The starting design is an antibody Fv that sits against a largely helical face of a bacterial helix-turn-helix transcriptional regulator, with loops from both chains in contact. Every structure and outcome here is computed, and nothing was measured.

Target sequence: MNIKSKFGDRVRDLRKKQGLSQEKLAEKCKLHRTYIGIIERGEKNVCLENIEILAIALEVEIKDLF

Starting design: VH: EVQLQQSGADLVKPGASVKLSCTASGFTFTGSVMHWVKQRPEQGLEWIGRIRPNDGSTKYDPKFQGKATITTDTSSNTAYLQLSSLTSEDTAVYYCASTIFTGPPYLQYWGQGTSVTVSS VL: DIQMTQSPASLSASVGETVTITCRASGNLLGFLAWYQQKQGKSPQLLVYSTDNLADGVPSRFSGSGSGTQYSLKINSLQPEDFGSYYCQHSYSLIWTFGGGTKLEIK

Heavy- and light-chain residues carry the prefixes H: and L:, and target residues have no prefix. Numbering runs sequentially along each chain, without an antibody scheme.

The heavy chain gathers around target E59. H:V33, H:T99, H:F101 and H:P105 lie against it, and H:T99 also hydrogen-bonds to it. H:R52 bonds to its backbone while forming a salt bridge with D64, and the CDR-H3 backbone hydrogen-bonds to K24 and K28. On the light side, L:L30 and L:F32 cover the hydrophobic pair I53 and I56 between them, while L:S50 and L:D52 hold target K30.

Round 1 makes the replacement H:P104Q, which is predicted to weaken binding greatly. This CDR-H3 proline has no lasting contact with the target, and the glutamine variant cannot be placed reliably, so contacts do not explain the loss. Proline restricts the backbone and may help shape the loop in this particular design.

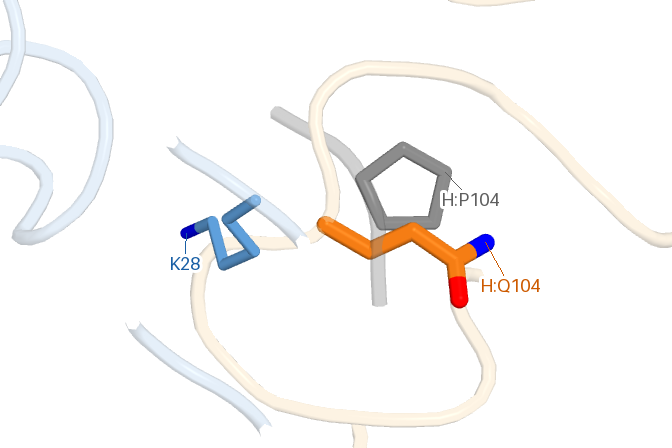
H:P104Q beside target K28, with the old side chain in gray, the new one in orange and target residues in blue. Here and below, any dashes link polar atoms that lie close in one sampled model; the text goes by what most predictions agree on, which may be fewer bonds.

Round 2 tries L:S93V and comes out about level with the start. In CDR-L3, the serine only grazes E52, whereas valine rests against A55 and I56. Its neighbor L:L94 loses contact with E61, which may cancel the gain. Serine stays.

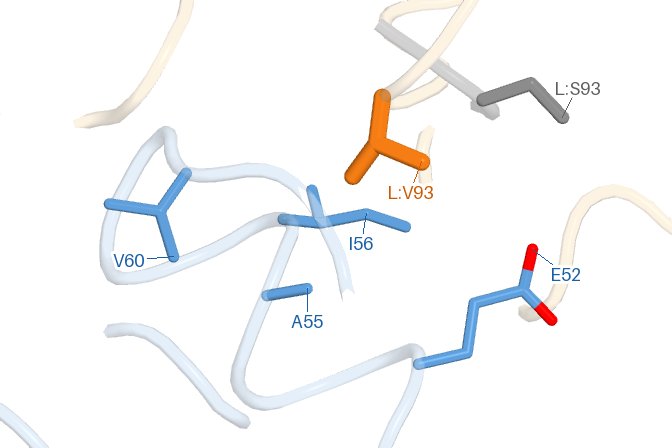
L:S93V with target E52, A55, I56 and V60.

In round 3, H:R52Y/L:L94V is far inferior by the score. No dependable pose emerges, so the new contacts are unknown. Tyrosine cannot reproduce the CDR-H2 arginine's salt bridge with D64, and valine has less reach toward E61 than leucine. Either change could be responsible, and neither is kept.

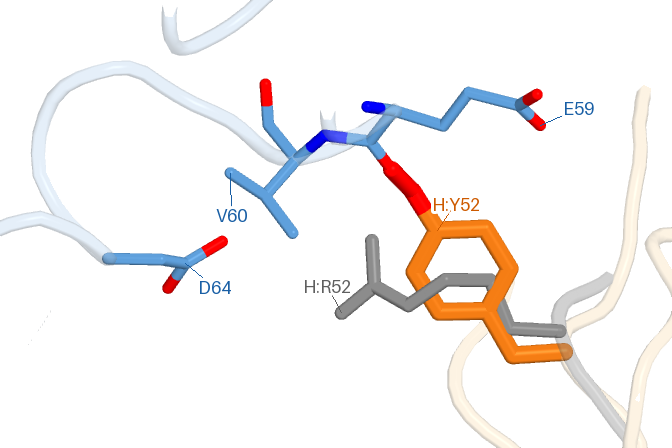
H:R52Y with target E59, V60 and D64.

H:V33S, in round 4, is predicted to weaken binding and is dropped. The CDR-H1 valine sits against E59, which the smaller, polar serine hardly reaches. This suggests that the glutamate benefits from close packing as well as hydrogen bonds.

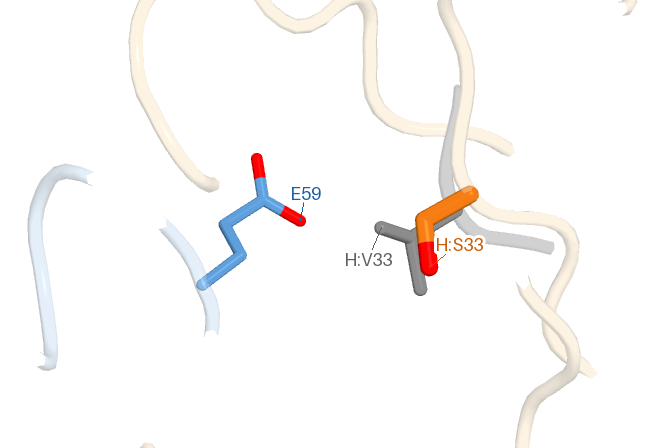
H:V33S with target E59.

Round 5 tests H:R52G/L:N53W, which is inferior to the start by the score. Glycine gives up both the D64 salt bridge and the bond to the E59 backbone, although H:R50 takes over the latter. In CDR-L2, tryptophan merely brushes K30, as asparagine does. The missing arginine is the likelier cause, but the pair does not isolate it. The start remains the best design so far.

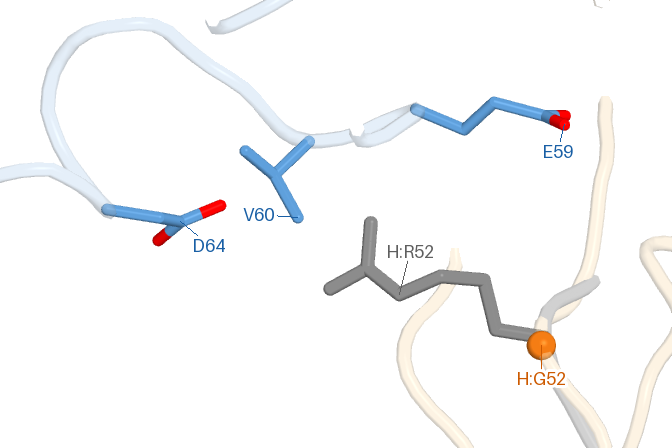
H:R52G with target E59, V60 and D64.

Round 6 introduces L:G31F, and the prediction is stronger binding. The CDR-L1 glycine makes no stable contact, while phenylalanine lies against C29, K30 and I53. The ring probably extends the hydrophobic patch formed by its neighbors L:L30 and L:F32, covering surface that glycine cannot reach. The replacement is carried forward.

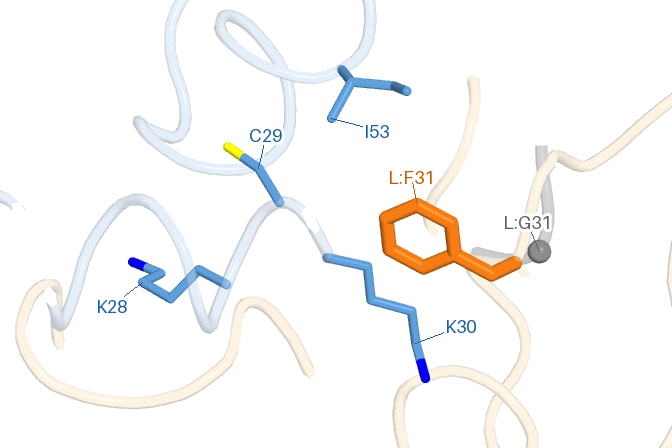
L:G31F with target K28, C29, K30 and I53.

Round 7 applies H:P104Q to this updated design, and the result is far inferior by the score. The proline now lightly touches K28, and the glutamine variant again has no trustworthy pose. So slight a contact hardly accounts for the drop, leaving loop shape as a possible explanation.

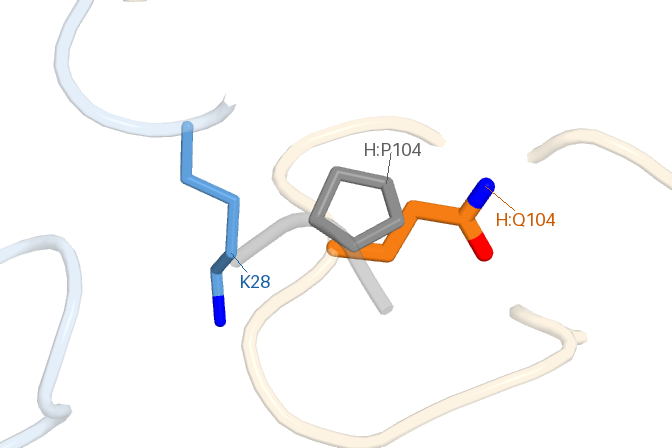
H:P104Q with target K28.

Round 8, H:F101Y/L:F31M, is predicted to weaken binding and is set aside. In CDR-H3, tyrosine preserves the packing against Q18 and E59 and the backbone bond to K28. Methionine, however, keeps none of the light-chain ring's contacts with C29, K30 and I53. Elsewhere, H:R50 gains a salt bridge with E61, while the hydrogen bonds from H:R52 to E59 and from L:Y92 to E52 disappear. The contacts point toward the methionine without clearing the tyrosine.

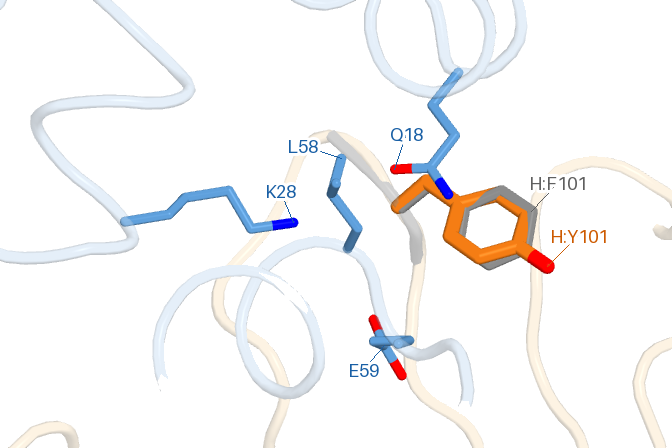
H:F101Y with target Q18, K28, L58 and E59.

With L:F31W in round 9, predicted binding is essentially unchanged. Tryptophan covers C29, K30 and I53 as phenylalanine does, consistent with a site that suits an aromatic ring. Yet K30 loses its hydrogen bond to the L:S50 backbone and its salt bridge with L:D52, perhaps because the larger ring crowds it. L:F31 is retained.

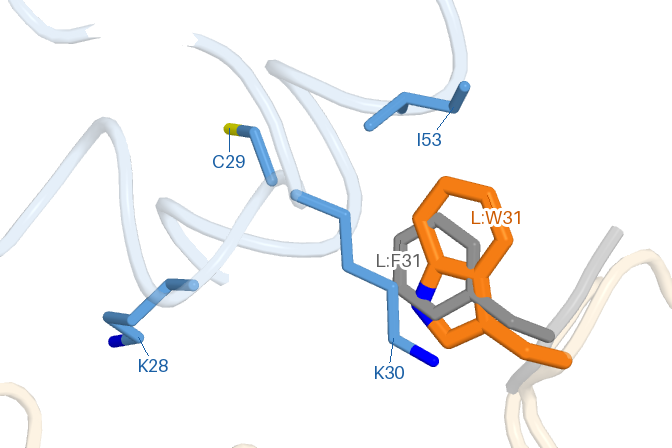
L:F31W with target K28, C29, K30 and I53.

Round 10 brings H:F101M/L:D52Y, far inferior by the score to the best design so far. The pair removes the ring lying against Q18 and E59 along with the negative charge that pairs with K30. The modelled complex is too uncertain to show what replaces them or which loss matters more, and both replacements are discarded.

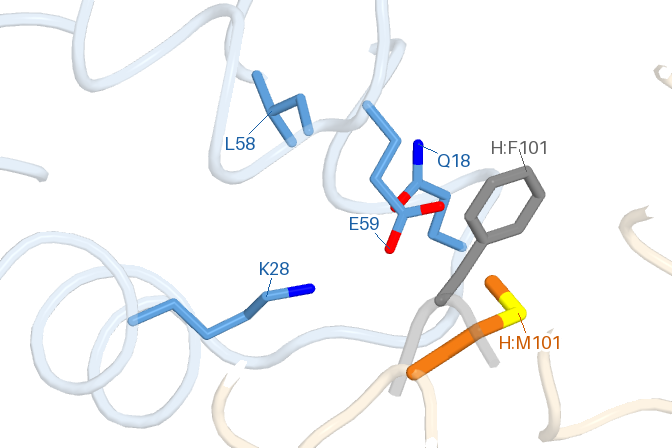
H:F101M with target Q18, K28, L58 and E59.

In round 11, L:L30I/L:A55K is superior by the score and becomes the best design so far. Isoleucine touches E49 and I53 just as leucine does, and neither alanine nor lysine at the CDR-L2 position has a persistent target contact. The contacts leave the gain unexplained.

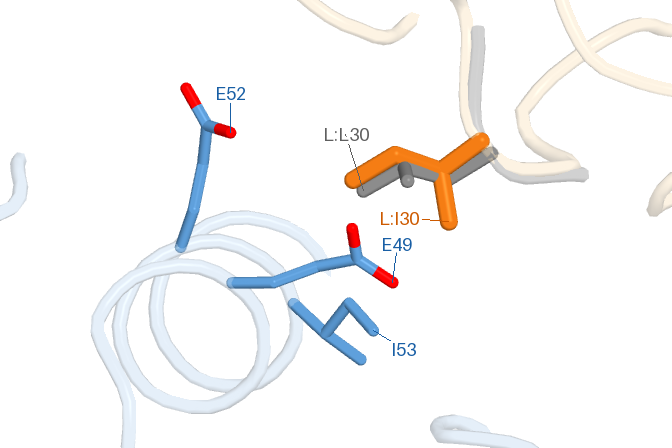
L:L30I with target E49, E52 and I53.

Round 12 makes H:I100Y/L:Y92I, which is predicted to weaken binding sharply. In CDR-H3, the isoleucine's faint contact with E59 vanishes with tyrosine. In CDR-L3, isoleucine still meets I56 but loses the tyrosine's packing and hydrogen bond with E52.

The heavy-chain contacts also rearrange. H:V33 leaves E59, H:R52 loses its bond to the E59 backbone, and a salt bridge between H:K59 and E61 breaks. Instead, H:R50 pairs with E59, H:R52 bonds to Q18 and H:F101 meets target L20. The bulkier CDR-H3 residue may be shifting the heavy chain, though neither replacement is tested alone. Neither is kept.

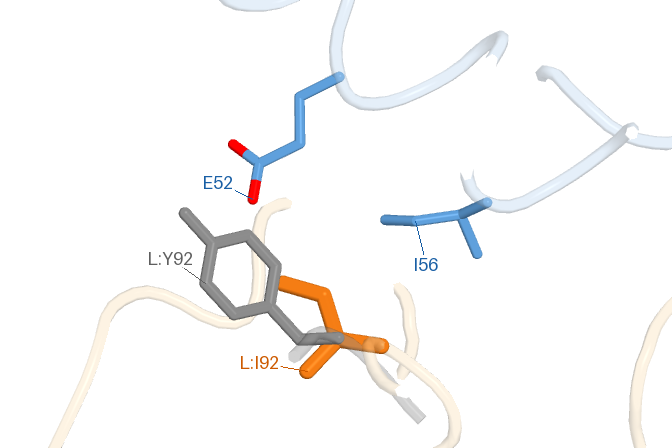
L:Y92I with target E52 and I56.

L:I30L/L:Y92S, in round 13, is predicted to strengthen binding, and both replacements carry forward. The restored leucine reaches E52 as well as E49 and I53. Serine gives up the tyrosine's contacts with E52 and only skims I56, while H:R50 gains a salt bridge with E61. The tyrosine's hydrogen bond is evidently dispensable here. A smaller residue may let the Fv settle differently, but the credit belongs to the pair.

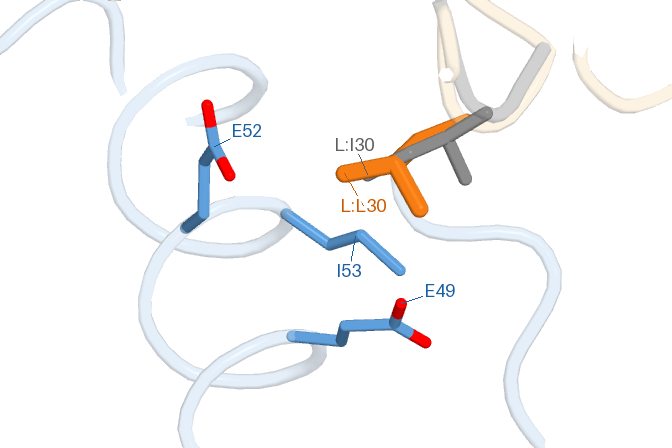
L:I30L with target E49, E52 and I53.

Round 14 tests H:P53V/H:P104Q, which roughly ties with the best design so far. Neither proline nor valine at the CDR-H2 position engages the target. In CDR-H3, glutamine grazes K24, K28 and E59, where proline grazes only K28. The large penalty of rounds 1 and 7 is absent, so the need for H:P104 appears to depend on the surrounding sequence. Both prolines stay.

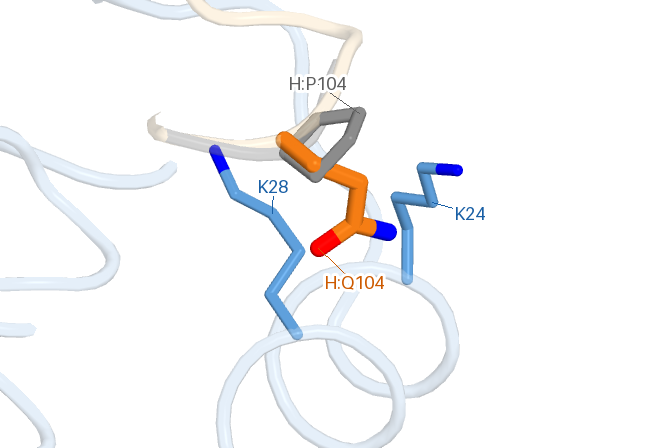
H:P104Q with target K24 and K28.

In round 15, H:F101L/H:P104Q leaves predicted binding about the same and is not adopted. Leucine keeps the phenylalanine's contacts with Q18 and E59 and its backbone bond to K28, suggesting that a ring is not essential there. Glutamine rests against K28 more fully than proline does, while H:R52 loses its bond to the E59 backbone. These changes may offset each other.

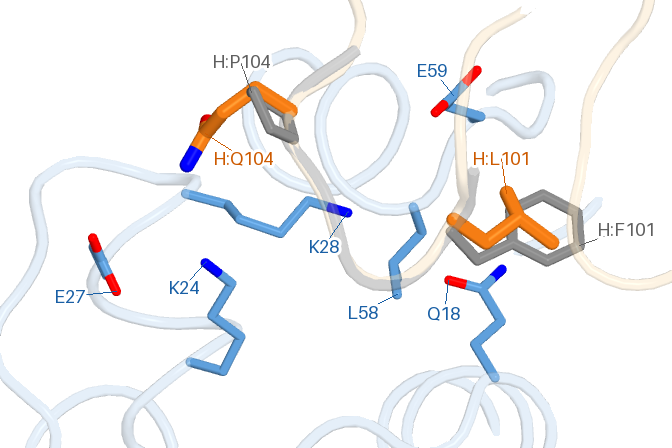
H:F101L/H:P104Q with target Q18, K24, E27, K28, L58 and E59.

The best design overall is the one from round 13, which differs from the start by L:G31F/L:A55K/L:Y92S. It is far superior to the start by the score, and its interface is predicted with confidence.

Final design: VH: EVQLQQSGADLVKPGASVKLSCTASGFTFTGSVMHWVKQRPEQGLEWIGRIRPNDGSTKYDPKFQGKATITTDTSSNTAYLQLSSLTSEDTAVYYCASTIFTGPPYLQYWGQGTSVTVSS VL: DIQMTQSPASLSASVGETVTITCRASGNLLFFLAWYQQKQGKSPQLLVYSTDNLKDGVPSRFSGSGSGTQYSLKINSLQPEDFGSYYCQHSSSLIWTFGGGTKLEIK

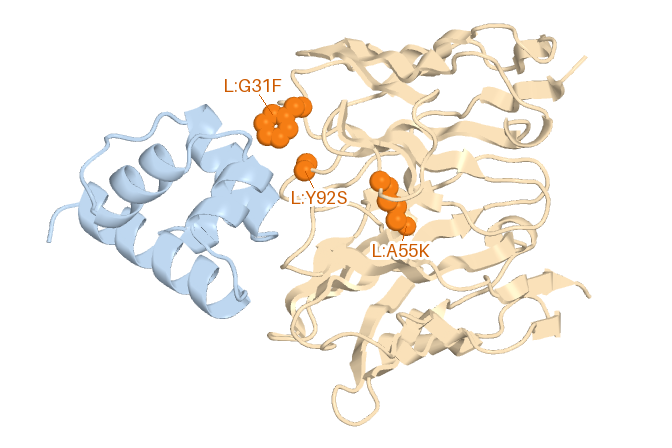
The whole final complex, with the target in pale blue, the binder in pale orange and the side chains that differ from the start as orange spheres.

Against this target, the predictions favor a binder that encloses E59 and meets the nearby acids with positive charge. H:V33, H:T99, H:F101 and H:P105 supply the packing, H:R52 links the E59 backbone and D64, and H:R50 and H:K59 pair with E61. The CDR-H3 backbone holds K28, and leucine can stand in for H:F101, at least alongside H:P104Q.

On the light chain, they favor hydrophobic cover over I53 and I56 from CDR-L1. The clearest single gain is the aromatic ring of L:F31, where tryptophan does about as well. The acidic L:D52 complements K30. A small residue suffices at L:S92, although it and L:K55 are supported only as parts of pairs.

The predictions argue against shrinking H:V33 to serine and, on evidence from paired replacements, against removing H:R52, giving up the ring at L:F31, or putting tyrosine in place of H:I100 or L:D52. Proline remains the safer choice at H:P104, since glutamine is very costly in some backgrounds and brings no clear gain in the others.